# Changing a nanobody against a bacterial multi-ubiquitin domain-containing protein

The target is a multi-ubiquitin domain-containing protein from bacteria: MYGSEEGPVPDDKDKLGDKDRSDDKDRIAIIVNGRERIVTSEEISFKEVLELAFNPVPSGSNWEFTVTYRNGAGRPPDGSLRPGGEVKVKDGTVFNATATDKS

The starting nanobody, numbered sequentially along its chain: EVQLVESGGGLVQAGGSLRLSCAASGFTVGDYLMDWYRQAPGKQRVVVASILASGKTAYSNSVKGRFTISRDNAKNTVYLQMNSLKPEDTAVYYCAALITDDDGETEEYWGQGTQVTVSS

Computed backbone of the complex, before any changes:
Amino acid sequence: MYGSEEGPVPDDKDKLGDKDRSDDKDRIAIIVNGRERIVTSEEISFKEVLELAFNPVPSGSNWEFTVTYRNGAGRPPDGSLRPGGEVKVKDGTVFNATATDKS
Amino acid sequence: EVQLVESGGGLVQAGGSLRLSCAASGFTVGDYLMDWYRQAPGKQRVVVASILASGKTAYSNSVKGRFTISRDNAKNTVYLQMNSLKPEDTAVYYCAALITDDDGETEEYWGQGTQVTVSS
Repeated sequence: MYGSEEGPVPDDKDKLGDKDRSDDKDRIAIIVNGRERIVTSEEISFKEVLELAFNPVPSGSNWEFTVTYRNGAGRPPDGSLRPGGEVKVKDGTVFNATATDKS
Repeated sequence: EVQLVESGGGLVQAGGSLRLSCAASGFTVGDYLMDWYRQAPGKQRVVVASILASGKTAYSNSVKGRFTISRDNAKNTVYLQMNSLKPEDTAVYYCAALITDDDGETEEYWGQGTQVTVSS
């Protein structure tokens, strides 16, 4: 990884300075239930998608959640995100989350 | 009833600063994801800053490093500190909340907006 690029290129994985760059990661624009959201992580969890989709996330034993995604950065690029799972994201990744009360 | 009231907009010279406030009622801002959007003349409304219930923040590339979103839960208010303002920041700024009720139904609430004008 010694082929660092010249100039201010924020997409490079390697740091060019002495600072901790974990807070300087590129911002990724995703869509959750039709609303644009900005995230700073390349992966997003099931729980994190729910927290972006619902305010607050419905709680209680009768609630079920379904999360689907399109245009993800990983394989497969479309699919379902299951509890405990994560999806790699890029600009334009789309999530749809549904909350269903089974009672 | 949920209400959001923005204030703090105005006319400012390029390079200057403004602090916008969004006073909320009908819910507790600290429990909710809150957004600032802006709409420049002739353009679509876009998100510029967000704060999650966890306190995590996110910013659009156009404002990162210059704007800071924060909240004061005791005052039930969300703020947008805007520094190093540019003429391109001229817009109506809106505070927004997405609120999910006990039945799992989600509604969007918006303030009426506050005008920010940055002169060169």

Every structure and outcome here is computed rather than measured, and reflects how a prediction model rates each mutant's interface.

## 1. What does L33Q do in CDR1?

The mutant ranks about level with the start, which remains the parent sequence. Glutamine gives up leucine's packing against target Arg37 but keeps the hydrogen bond from its backbone to target Asn55. A new bond from the backbone of binder Val47 to target Glu36 may offset the loss.

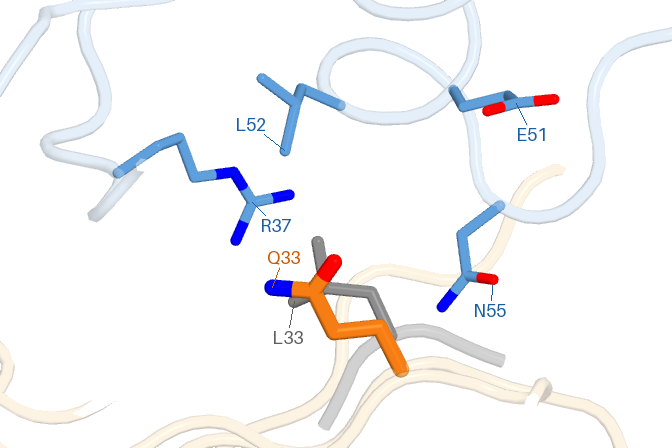
L33Q, with the old side chain in gray, the new one in orange, and target Arg37, Glu51, Leu52 and Asn55 in blue. These views use one predicted model apiece and draw its polar contacts as dashes; a bond that most other predictions lack is treated as absent in the text.

## 2. How does A58L fare in CDR2?

It outperforms the parent sequence in silico and is carried forward. Both residues rest against target Ile38, but the larger leucine probably covers that hydrophobic side chain more fully. Elsewhere, binder Thr106 gains contact with target Arg35, while binder Thr100 loses target Pro58.

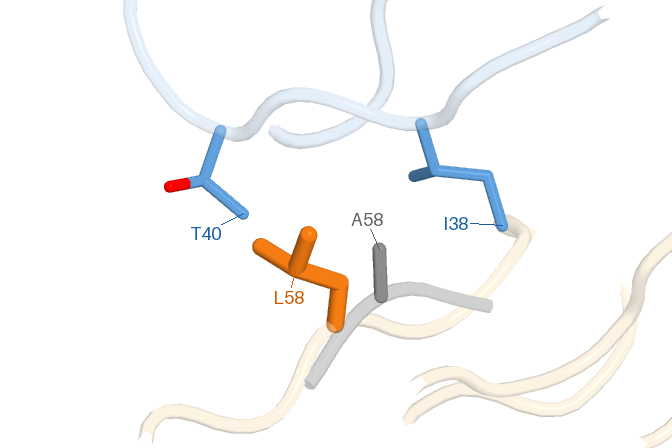
A58L beside target Ile38 and Thr40.

## 3. Does removing a hydroxyl with Y59F matter?

The ranking hardly moves, and the parent sequence stays. In CDR2, Tyr59 only grazes target Ile38, and phenylalanine similarly brushes target Ile38 and Arg27. The hydroxyl appears to contribute little.

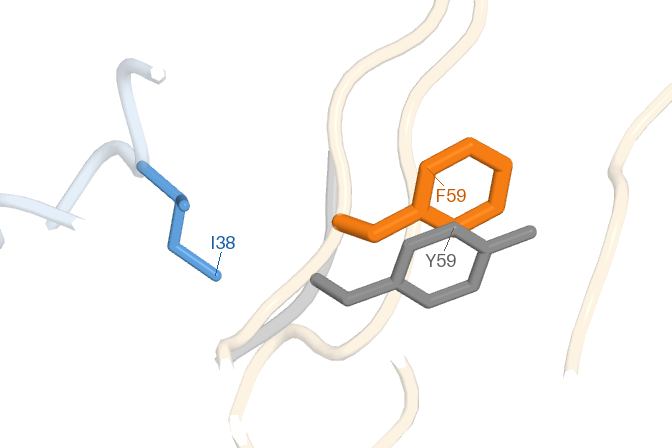
Y59F near target Ile38.

## 4. What follows when L33P puts proline in CDR1?

The mutant ranks far worse and is dropped. Binder Leu33 bonds to target Asn55 through its backbone. Proline has no amide hydrogen and restricts the backbone's shape, so it may disrupt that arrangement, though no reliable pose is available to confirm this.

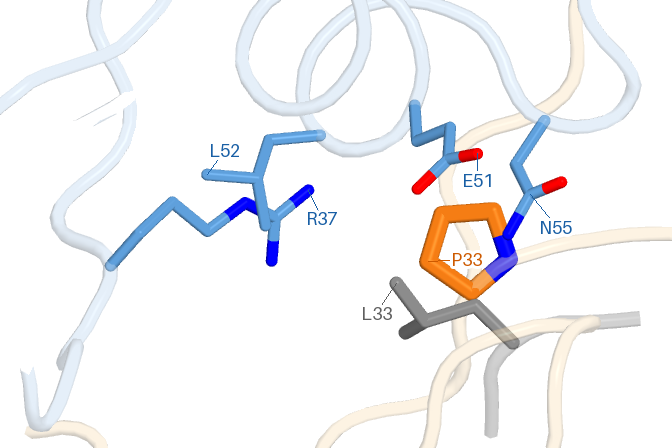
L33P with target Arg37, Glu51, Leu52 and Asn55.

## 5. How does the pair Y32L/L58D compare?

It underperforms in silico and is set aside. In the parent sequence, Tyr32 of CDR1 lies against target Asn55 and Pro56, and Leu58 against target Ile38. The mutant cannot be placed confidently. Losing the ring or putting a charge beside isoleucine could each be responsible.

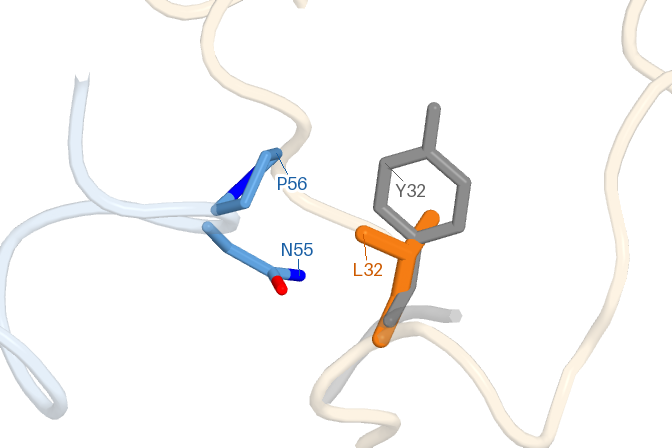
Y32L next to target Asn55 and Pro56.

## 6. What comes of D35N/L98V?

This pair ranks far worse, so neither change is kept. Asp35 in CDR1 forms a salt bridge with target Arg37, while Leu98 in CDR3 packs against target Arg35. Neutralizing one and shortening the other plausibly weakens contact with both arginines, but the mutant's pose is uncertain.

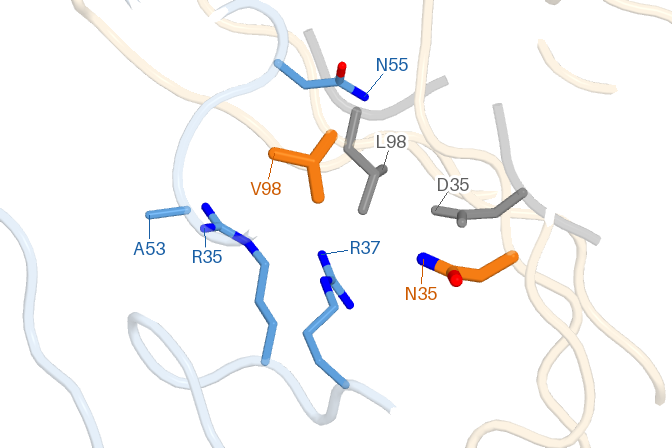
D35N/L98V among target Arg35, Arg37, Ala53 and Asn55.

## 7. Where does Y32T/L58G/D103P land?

It lands far below the parent sequence and is discarded. The changes shrink the side chain facing target Asn55 and Pro56, remove the one covering target Ile38, and stiffen CDR3 where it skims target Trp63. No dependable pose emerges, and the three effects cannot be separated.

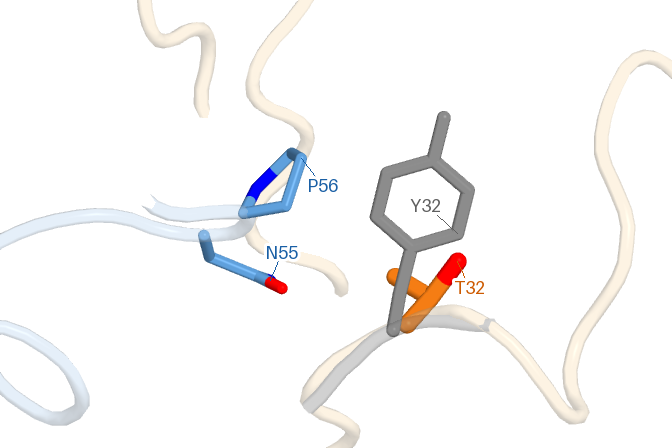
Y32T near target Asn55 and Pro56, with the mutant laid onto the earlier design's pose.

## 8. What is the effect of L58T/L98R/D102S?

The mutant ranks worse and is not kept. Binder Thr58 still meets target Ile38, and Ser102 stays at the fringe of target Trp63. Binder Arg98 preserves leucine's contacts but brings positive charge close to target Arg35 and Arg37. Repulsion is a reasonable suspect, although the less hydrophobic threonine may also contribute.

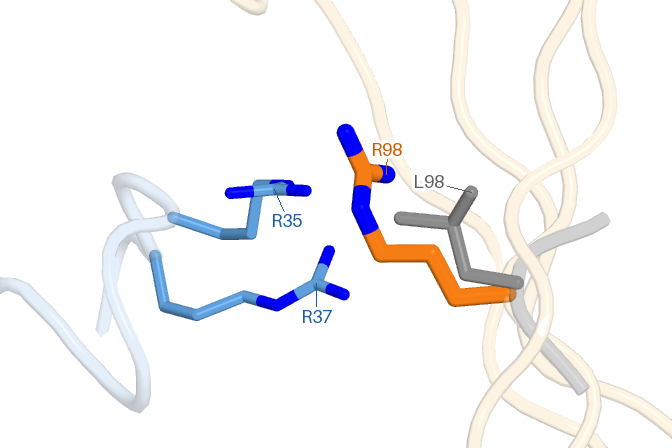
L98R beside target Arg35 and Arg37.

## 9. How does CDR3 respond to D102P/E105I/E108D?

The mutant ranks better and becomes the parent sequence. Pro102 only brushes target Trp63, position 105 has no lasting contact either way, and Asp108 keeps the salt bridge to target Arg35.

The gains appear elsewhere. Binder Asp35 now also pairs with target Arg35, and framework residues Tyr37 and Val47 form hydrogen bonds with target Glu36. Meanwhile, binder Tyr32 loses target Pro56 and binder Thr106 loses target Arg35. The nanobody may settle differently, but no single change can take the credit.

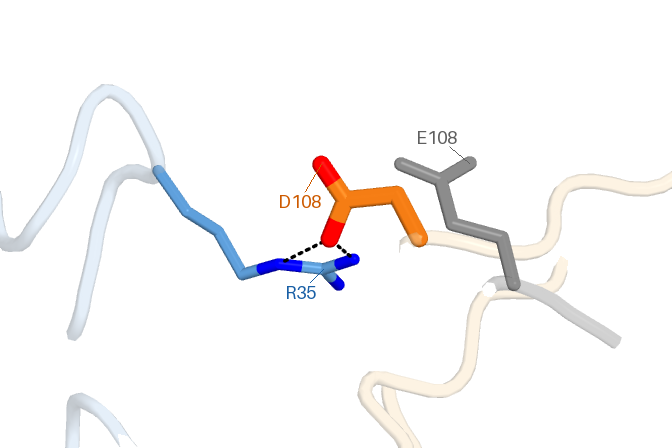
E108D beside target Arg35.

## 10. What happens with L33D/D101G?

This mutant outperforms in silico, and both changes are carried forward. Where binder Leu33 packs against target Arg37, Asp33 forms a salt bridge, taking over that pairing from binder Asp35. Binder Tyr37 also gains packing against target Glu36. Position 101 in CDR3 makes no steady contact before or after, so the new charge pair is the likelier explanation, though this mutant does not isolate it.

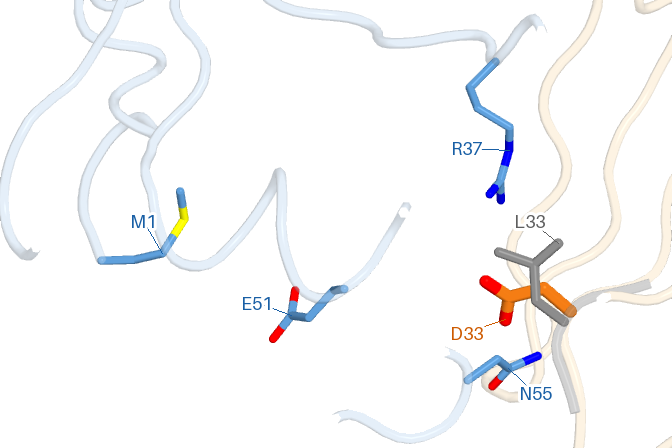
L33D with target Arg37, Glu51 and Asn55.

## 11. What does I99S/T106W do to the ranking?

It falls sharply, and the parent sequence stands. In CDR3, Ile99 has only glancing contact with target Asn55, as does Thr106 with target Ala53 and Phe54. Those contacts do not explain the drop, and the mutant has no trustworthy pose. The loop's own shape may be disturbed.

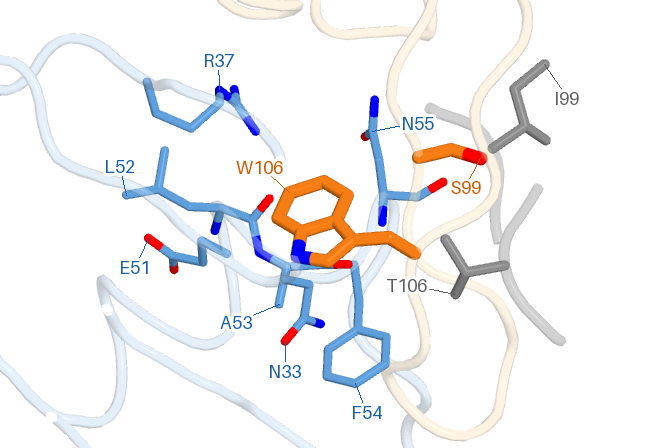
I99S/T106W near target Ala53, Phe54 and Asn55, overlaid on the earlier design's pose.

## 12. Does moving a side-chain branch with L98I make a difference?

The two rank about the same, so leucine stays. Isoleucine keeps the packing against target Arg35 and Phe54 and the backbone bond to target Asn55, while trading packing on Ala53 for Asn55. Either hydrophobic shape seems to fit.

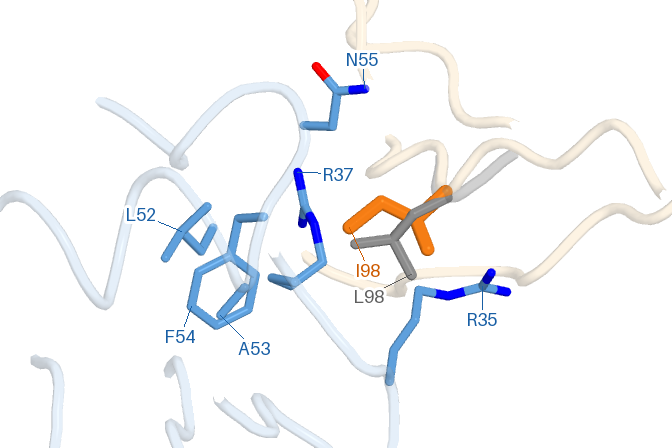
L98I among target Arg35, Ala53, Phe54 and Asn55.

## 13. How does Y32R/L58T/L98V perform?

It underperforms in silico and is left behind. Binder Arg32 adds a hydrogen bond to the backbone of target Asn55, and the backbones of binder Asp33 and Tyr59 gain bonds to target Asn55 and Arg27, respectively. Thr58 still touches target Ile38, but Val98 no longer packs against target Ala53 and Phe54. The added polar contacts may not make up for reduced hydrophobic packing.

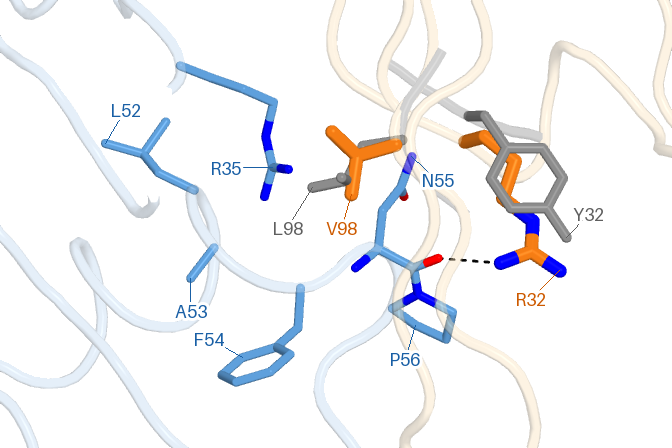
Y32R/L98V with target Arg35, Ala53, Phe54 and Asn55.

## 14. What does D33I do on its own?

The mutant ranks far worse, and Asp33 is retained. Isoleucine lies against target Asn55 and cannot form the salt bridge to target Arg37. Binder Asp35 picks up that arginine, apparently without compensating, and binder Leu98 loses target Phe54. This single change shows that position 33 matters in its own right.

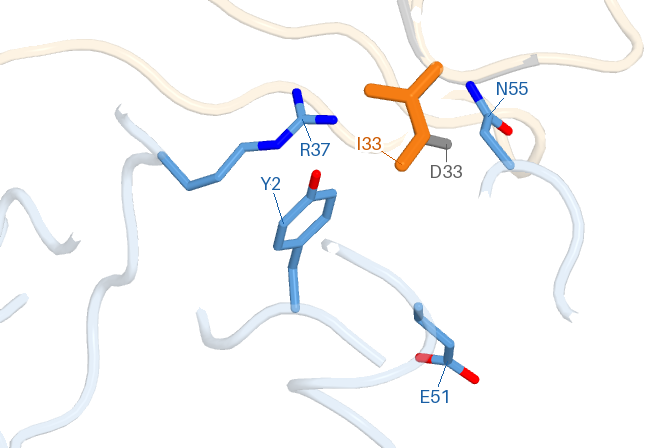
D33I near target Arg37, Glu51 and Asn55, with the old binder laid onto the new pose.

## 15. How does Y32G/S50Y/D108E turn out?

It underperforms by a wide margin in silico and is rejected. In CDR2, Ser50 scarcely reaches target Ile38, whereas Tyr50 bonds to that residue's backbone and presses against target Arg37. However, binder Asp33 yields its salt bridge to Asp35, and binder Tyr37 and Leu58 lose their packing on target Glu36 and Ile38.

Gly32 keeps only faint contact with target Asn55, while Glu108 still pairs with target Arg35. The new ring may displace its neighbors, though removing Tyr32 could matter too.

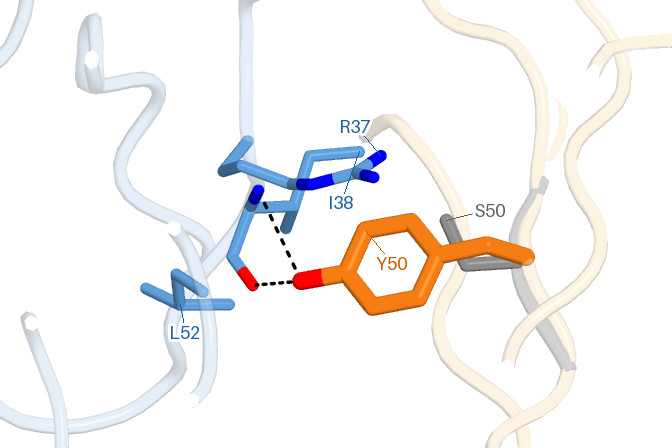
S50Y near target Arg37, Ile38 and Leu52, with the old binder laid onto the new pose.

## 16. What if D33N swaps the acid for an amide?

The mutant ranks worse, leaving the parent sequence in place. Binder Asn33 packs against target Asn55 and bonds to it through the backbone, while target Arg37 passes to binder Asp35. Binder Tyr59 gains a backbone bond to target Arg27, and binder Tyr37 loses packing on target Glu36. Since asparagine nearly matches aspartate in size, the charge is probably what counts.

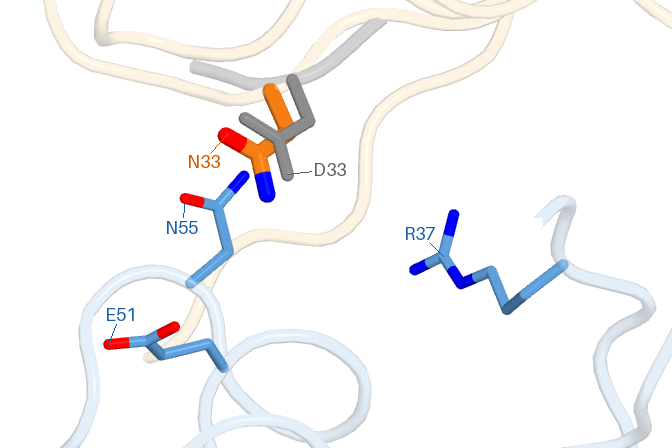
D33N with target Arg37, Glu51 and Asn55.

## 17. Where does T100L/D108Y rank?

It ranks far worse and is not adopted. Binder Thr100 nestles against target Phe54, Asn55, Pro56 and Pro58, bonding to the Asn55 backbone through both its own backbone and its hydroxyl. Leucine lacks that hydroxyl, and Tyr108 cannot replace the salt bridge to target Arg35. Either loss could matter, and the mutant's placement is unresolved.

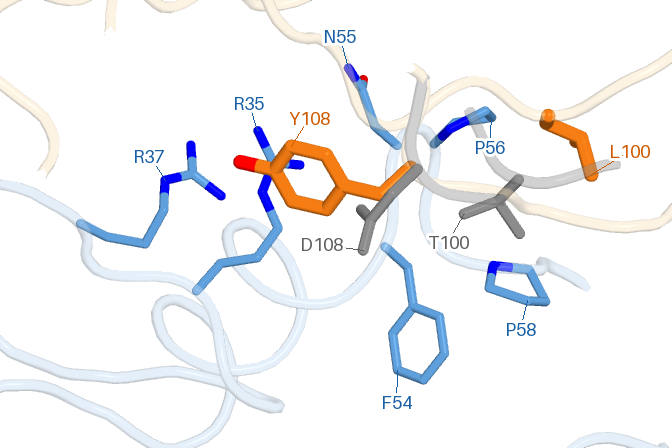
T100L/D108Y near target Arg35, Phe54, Asn55 and Pro56, overlaid on the earlier design's pose.

## 18. What results from L98I/I99R/G104Y?

The mutant underperforms heavily in silico and is dropped. L98I alone is neutral, which points toward the other CDR3 changes or the combination. Ile99 only skims target Asn55, and Gly104 target Pro58 and Trp63. Added positive charge or lost loop flexibility might be responsible, but there is no reliable pose to check.

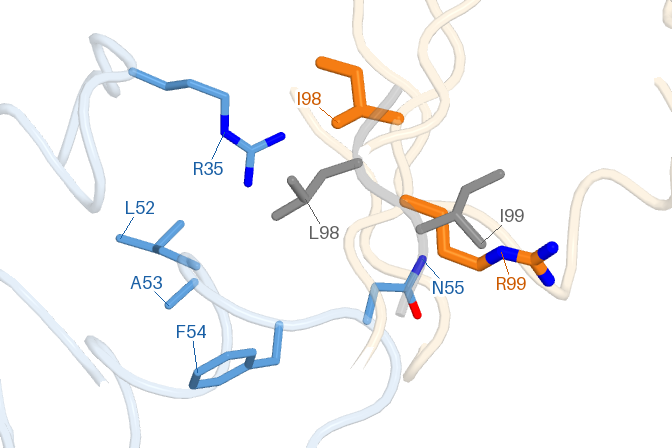
L98I/I99R with target Arg35, Ala53, Phe54 and Asn55.

## 19. How does Y32F/P102N/D108G fare?

It ranks far worse than the parent sequence, which is kept. Phe32 retains the ring that faces target Asn55, and Asn102 replaces a proline that hardly meets target Trp63. Gly108 removes the acid paired with target Arg35, a plausible cause, although combined changes and an uncertain pose leave this open.

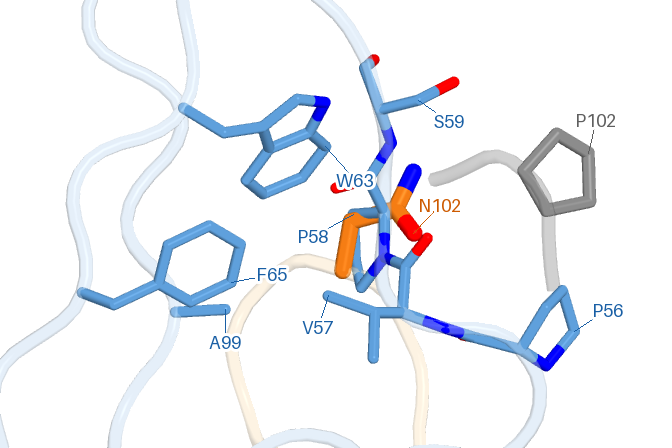
P102N near target Pro58, Ser59 and Trp63, overlaid on the earlier design's pose.

## What does this target want from a binder?

The best design carries L33D/A58L/D101G/D102P/E105I/E108D and ranks far better than the start, with a moderately confident predicted interface: EVQLVESGGGLVQAGGSLRLSCAASGFTVGDYDMDWYRQAPGKQRVVVASILASGKTLYSNSVKGRFTISRDNAKNTVYLQMNSLKPEDTAVYYCAALITGPDGITEDYWGQGTQVTVSS

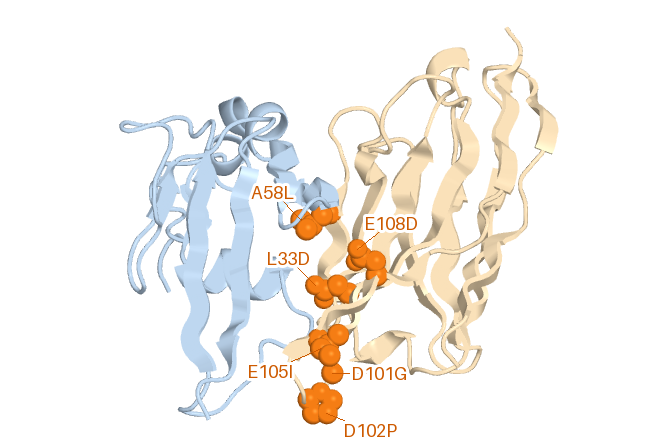
The final complex, with the target in pale blue, the binder in pale orange and side chains that differ from the start as orange spheres.

The predictions favor acids facing the target's strand arginines: binder Asp33 for target Arg37, and binder Asp35 and Asp108 for target Arg35. The evidence is clearest at position 33, where both isoleucine and asparagine rank below aspartate.

They also favor sizeable hydrophobic side chains beside those charges: leucine at binder position 58 over target Ile38, and leucine or isoleucine at 98 against target Arg35 and Phe54. Binder Tyr32 and Thr100 hold the region around target Asn55, although they are only changed alongside other residues. The framework adds untested contacts, with Tyr37 and Val47 at target Glu36, and Asn61 and Lys64 at target Arg27.

The predictions disfavor proline at binder position 33. Less directly, the combined mutants argue against removing the acids at 35 or 108, placing arginine or valine at 98, making 58 small or polar, and adding bulk at 50, 104 or 106. New contacts appear to be a poor trade when they cost the existing charge pairs or hydrophobic packing.